Substitutions in an antibody Fv designed against a Thermosporothrix excisionase family protein

The starting design is an antibody Fv that sits across helices and a short connecting loop of an excisionase family DNA binding protein from Thermosporothrix, with the heavy chain making most of the contacts. The structures and binding effects here may be plausible, but they are all computed, not measured.

Target: MEPEKPEPMLTVEDLCDILRLNKKAVQKMLRQGTITAHKINNKEWRVSRAALQDYLDRTSNKPGSKQ

Starting Fv: VH: QVQLVQSGAEVKKPGSSVKVSCKASGGNFSKGSIGWVRQAPGQGLEWVGSVAPKRGFANYARKFQGRVTITADKSSNIAYMELTSLRFEDTAVYYCARYERLYYDDDYDDSDWTIAVWGQGTTVTVSS VL: QSALTQPPSASGSPGQSVTISCTGTYNDIWDGIYVSWYQQHAGKVPKLMIFEDSKRPSGVPDRFSGSKSGNTASLTVSGLQAEDEADYYCSSSSASPNDGVFGGGTKLTVL

H: and L: mark the heavy and light chains, target residues have no prefix, and numbering is sequential along each chain. H:Ser33 hydrogen-bonds to Asp17, while H:Trp47, H:Ser50, H:Tyr99 and H:Trp113 surround Arg20. CDR-H2 covers Asp14 and a hydrophobic patch around Ile18, and CDR-L1 reaches Asn22 and Lys28. Each mutant is made from, and compared with, the best design so far, called the reference.

With glutamine in place of H:Tyr99 and tyrosine in place of H:Asp110, predicted binding is much weaker. The original residues rest against Arg20 and Lys24, respectively. The mutant cannot be placed reliably on the target, and either substitution could be responsible.

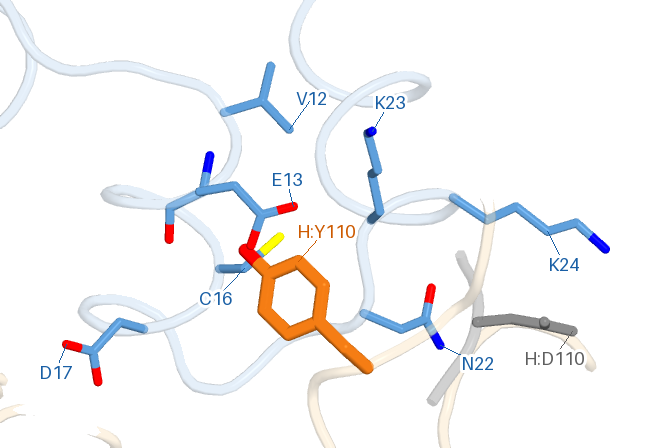
Tyrosine in place of H:Asp110, overlaid on the reference pose near Asn22, Lys23 and Lys24, with the old side chain gray, the new one orange and target residues blue. Each close-up shows one of several predicted models, with close polar atoms joined by dashes; the text follows the consensus of the predictions, so the two can differ.

Arginine in place of L:Tyr26, together with aspartate in place of L:Ser94, is strongly disfavored by the calculation. The tyrosine has no lasting target contact, and the serine only grazes Leu19, Arg20 and Leu21. Burying a charge there may be costly, but the mutant's pose is uncertain and the effects cannot be separated.

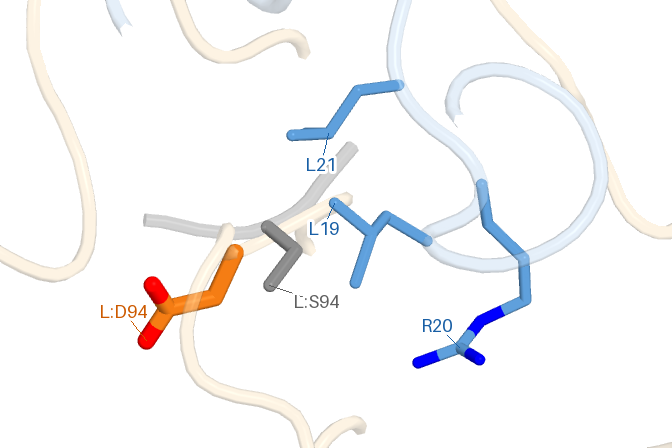
Aspartate in place of L:Ser94, beside Leu19, Arg20 and Leu21.

Glutamate in place of H:Ser33 sharply decreases predicted affinity. Serine hydrogen-bonds to both the backbone and side chain of Asp17. No dependable complex emerges with glutamate, whose longer side chain probably cannot fit that close arrangement.

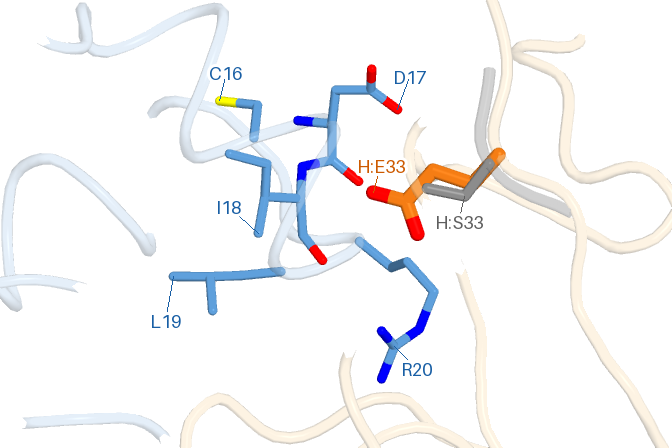
Glutamate in place of H:Ser33, overlaid on the reference pose near Asp17 and Arg20.

Lysine in place of H:Ser33 is predicted to be highly deleterious. A positive charge might seem a natural partner for Asp17, yet no convincing pose results. This suggests that serine's size and hydrogen-bond geometry matter more than charge.

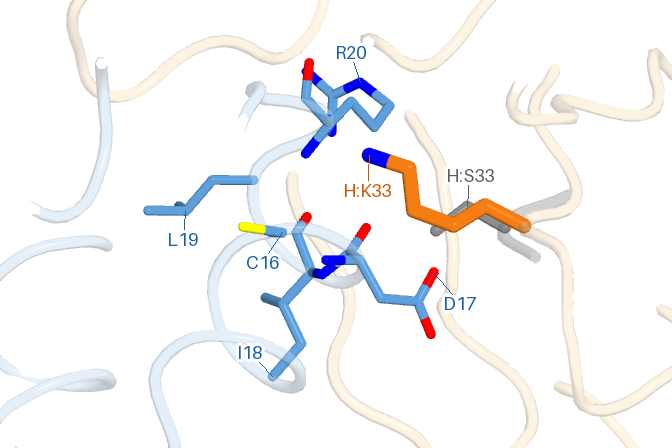
Lysine in place of H:Ser33, overlaid on the reference pose near Asp17 and Arg20.

With phenylalanine in place of L:Tyr34, predicted binding is weaker. Only a hydroxyl is removed, from a residue that just brushes Asn22, but the docking becomes uncertain. So light a contact does not explain the loss.

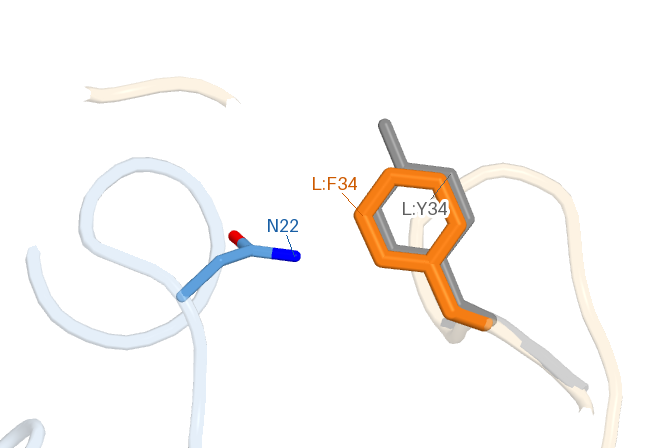
Phenylalanine in place of L:Tyr34, overlaid on the reference pose near Asn22.

Leucine in place of L:Gly32 is favored by the calculation. The backbone hydrogen bond to Asn22 survives, and the new side chain lies against Ala25 and Lys28. Leucine suits alanine's methyl group and lysine's hydrocarbon stem, so added nonpolar packing likely explains the gain. This mutant becomes the reference.

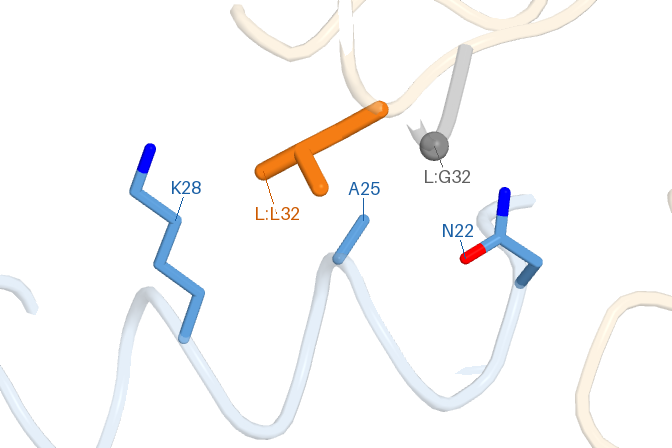
Leucine in place of L:Gly32, with Asn22, Ala25 and Lys28.

Combining leucine in place of H:Arg55 with glutamate in place of H:Arg101 greatly decreases predicted affinity. The arginines form salt bridges with Asp14 and Glu13, respectively, and both bridges disappear, along with a backbone hydrogen bond from H:Arg55 to Arg49. Leucine touches Leu10, Asp14 and Ile18, while glutamate finds no steady partner. A new hydrogen bond from the H:Gly32 backbone to Asp17 does not compensate. This acidic surface appears to prefer positive partners, though neither substitution is tested alone.

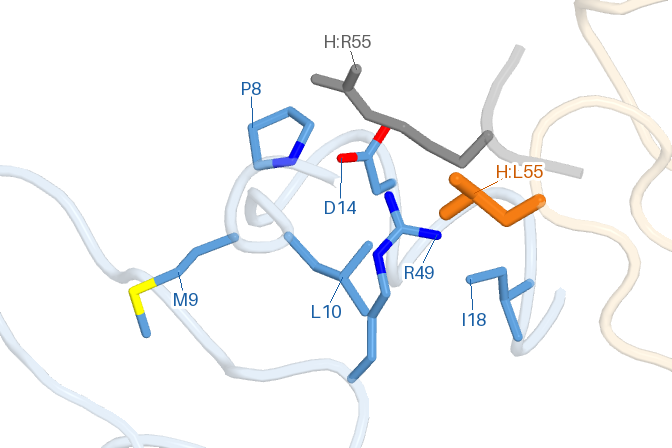
Leucine in place of H:Arg55, near Leu10, Asp14, Ile18 and Arg49.

Lysine in place of H:Tyr99 makes predicted binding far weaker. Tyrosine lies against Arg20, and aromatic rings are good partners for arginine's flat guanidinium group. Losing the ring is a plausible cause, although the mutant has no trustworthy pose to inspect.

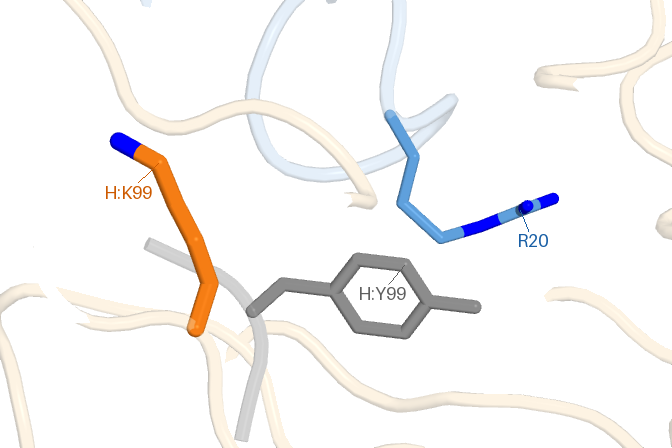
Lysine in place of H:Tyr99, overlaid on the reference pose beside Arg20.

The calculation strongly disfavors arginine in place of H:Tyr99. Again the binding mode is unresolved. Repulsion from Arg20 could contribute for both basic residues, but what they share with the earlier glutamine mutant is the missing ring.

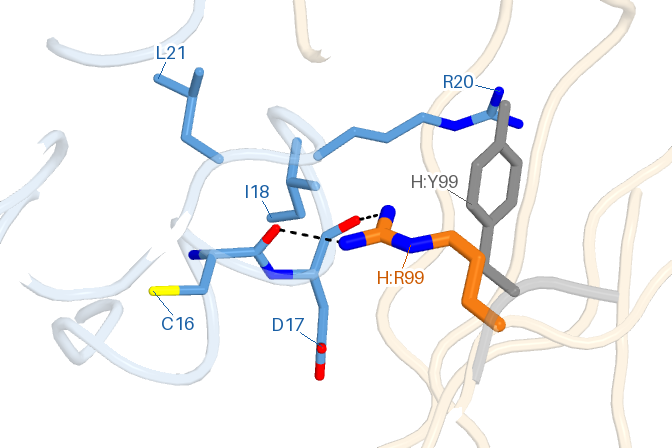
Arginine in place of H:Tyr99, near Asp17, Arg20 and Leu21.

Histidine in place of L:Asp31 is predicted to be very deleterious. Aspartate has no persistent target contact, and histidine merely skims Lys28, so the contacts leave this large effect unexplained.

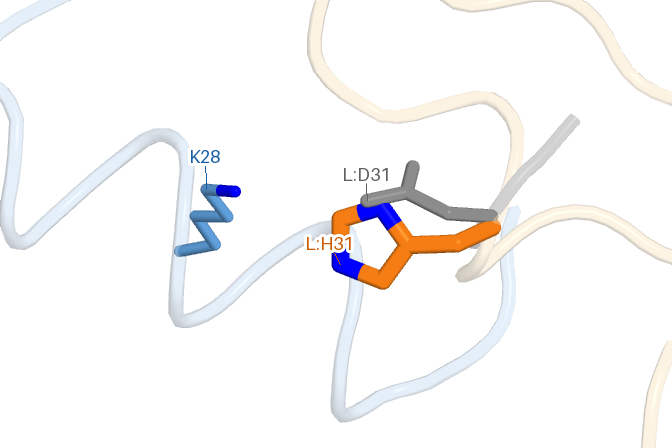
Histidine in place of L:Asp31, near Lys28.

With phenylalanine in place of H:Tyr108 and valine in place of L:Ile33, predicted affinity decreases steeply. The tyrosine does not engage the target consistently, the isoleucine scarcely reaches Leu21, and the mutant's placement is unreliable. Either original residue might support its own loop, but the contacts offer no explanation.

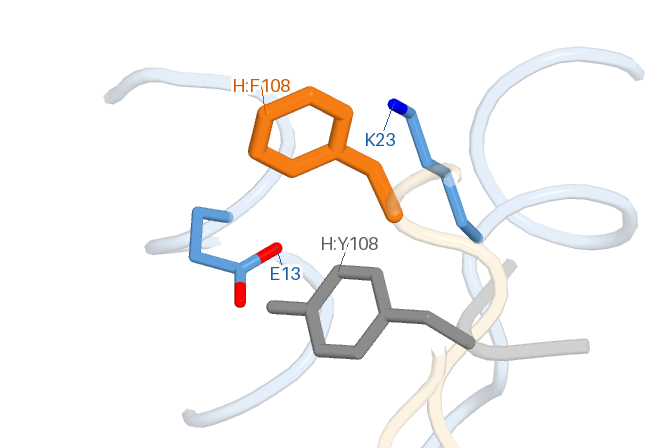
Phenylalanine in place of H:Tyr108, overlaid on the reference pose near Glu13 and Lys23.

Serine in place of H:Asp109 plus asparagine in place of H:Asp110 gives stronger predicted binding. In the reference, H:Asp109 only brushes Lys23 and Lys24, while H:Asp110 forms a salt bridge with Lys24. Now serine rests against Lys24, and asparagine gives up the bridge for glancing contacts with Asn22 and Lys24. Elsewhere, H:Arg55 gains hydrogen bonds to the backbones of Pro8 and Met9, although it also nears the like-charged Arg49. Exposed salt bridges often contribute little, which may make this one expendable. Neither substitution can take the credit alone, and both enter the reference.

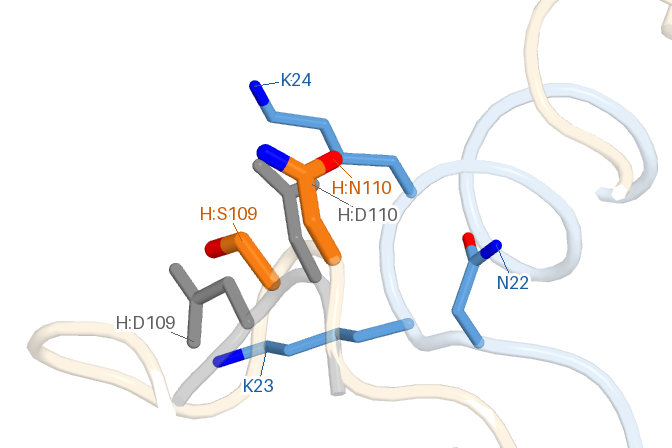
Serine in place of H:Asp109 and asparagine in place of H:Asp110, with Asn22, Lys23 and Lys24.

Proline in place of H:Ser50 is heavily disfavored by the calculation. Serine hydrogen-bonds to Arg20, whereas proline lacks the hydroxyl and may distort the strand. Either could explain why no well-defined complex is found.

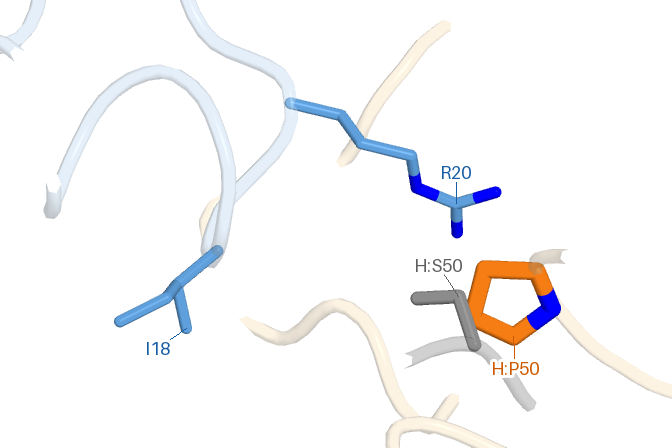
Proline in place of H:Ser50, near Ile18 and Arg20.

Aspartate in place of H:Gly56 is predicted to be beneficial. Glycine has no steady contact, but the aspartate's backbone hydrogen-bonds to Arg49, and H:Ser109 gains a backbone-to-backbone hydrogen bond with Lys23. With no salt bridge from the new side chain, the benefit may come from loop shape or from easing the positive charge around H:Arg55 and Arg49. The substitution is carried forward.

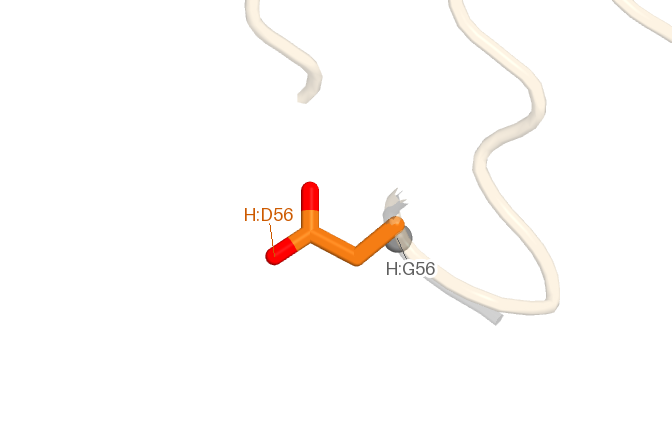
Aspartate in place of H:Gly56, with no target residue near enough to be drawn.

With threonine in place of H:Ser33, predicted binding is much weaker. Threonine keeps the hydrogen bond to the Asp17 backbone but loses the others to that residue, and both it and L:Ser93 now press on Arg20. H:Arg55 loses its bond to Pro8, and H:Phe57 its contact with Gln53. Even an extra methyl group seems enough to shift the interface.

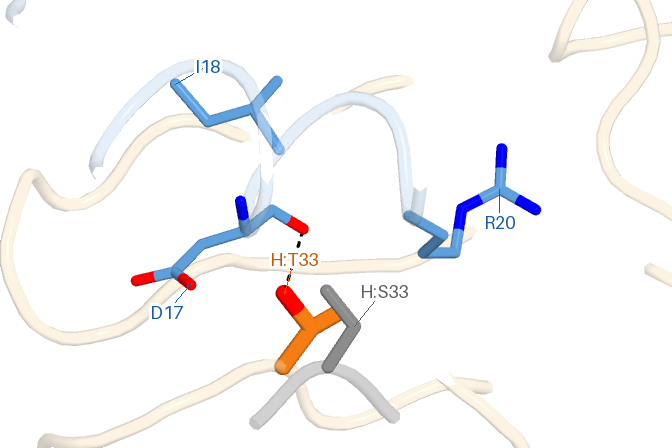
Threonine in place of H:Ser33, with Asp17, Ile18 and Arg20.

Leucine in place of H:Ser33 brings a large decrease in predicted affinity. It sits against Asp17 and Arg20 without any of serine's hydrogen bonds. H:Arg55 gains a salt bridge to Asp17 and contact with Ile18 but releases Pro8, while H:Lys54 loses its bridge to Asp14 and H:Ala52 leaves Ile18. Bulk apparently cannot replace serine's close polar fit.

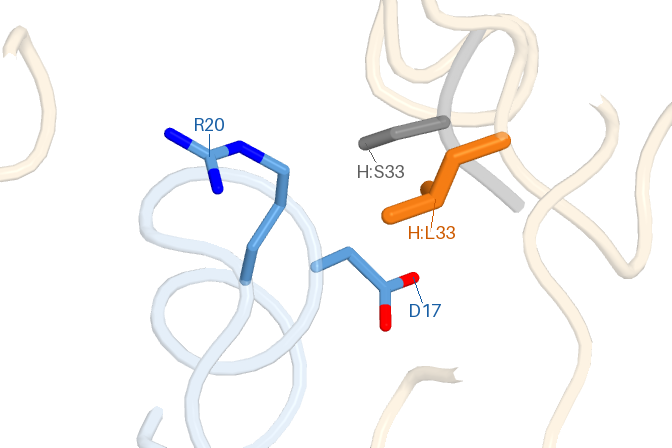
Leucine in place of H:Ser33, with Asp17 and Arg20.

The best design overall has leucine in place of L:Gly32, aspartate in place of H:Gly56, serine in place of H:Asp109 and asparagine in place of H:Asp110. Its predicted binding is much stronger than that of the starting design, and its interface is modelled with confidence.

Final Fv: VH: QVQLVQSGAEVKKPGSSVKVSCKASGGNFSKGSIGWVRQAPGQGLEWVGSVAPKRDFANYARKFQGRVTITADKSSNIAYMELTSLRFEDTAVYYCARYERLYYDDDYSNSDWTIAVWGQGTTVTVSS VL: QSALTQPPSASGSPGQSVTISCTGTYNDIWDLIYVSWYQQHAGKVPKLMIFEDSKRPSGVPDRFSGSKSGNTASLTVSGLQAEDEADYYCSSSSASPNDGVFGGGTKLTVL

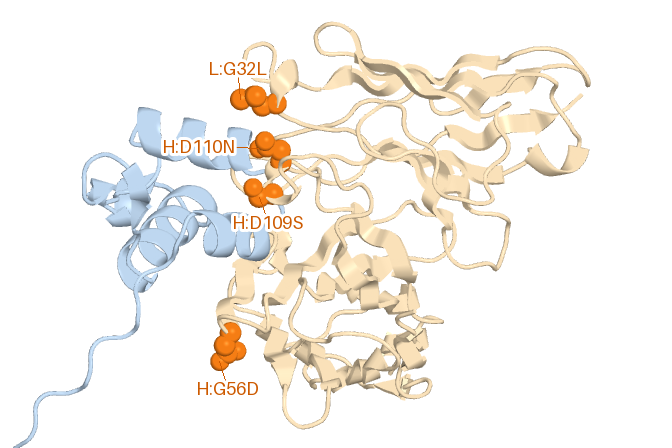
The whole final complex, with the target pale blue, the binder pale orange and the substituted side chains as orange spheres.

For this target, the predictions favor a core of small hydrogen-bonding residues and aromatic rings: H:Ser33 at Asp17, and H:Ser50 with H:Trp47, H:Tyr99 and H:Trp113 around Arg20. H:Phe57 covers the hydrophobic Ile18, Leu52 and Leu56, while the positive H:Lys54, H:Arg55 and H:Arg101 meet Asp14 and Glu13. Some of these, including the tryptophans and phenylalanine, are judged from contacts alone.

The predicted gains lie around that core: nonpolar L:Leu32 against Ala25 and Lys28, H:Asp56 toward Arg49, and the neutral polar pair H:Ser109 and H:Asn110 beside Lys23 and Lys24. The calculations argue against enlarging H:Ser33, putting proline in place of H:Ser50, removing the H:Tyr99 ring or replacing both arginines facing the acidic patch. They also advise care at L:Asp31 and L:Tyr34, where substitutions weaken predicted binding despite little direct contact.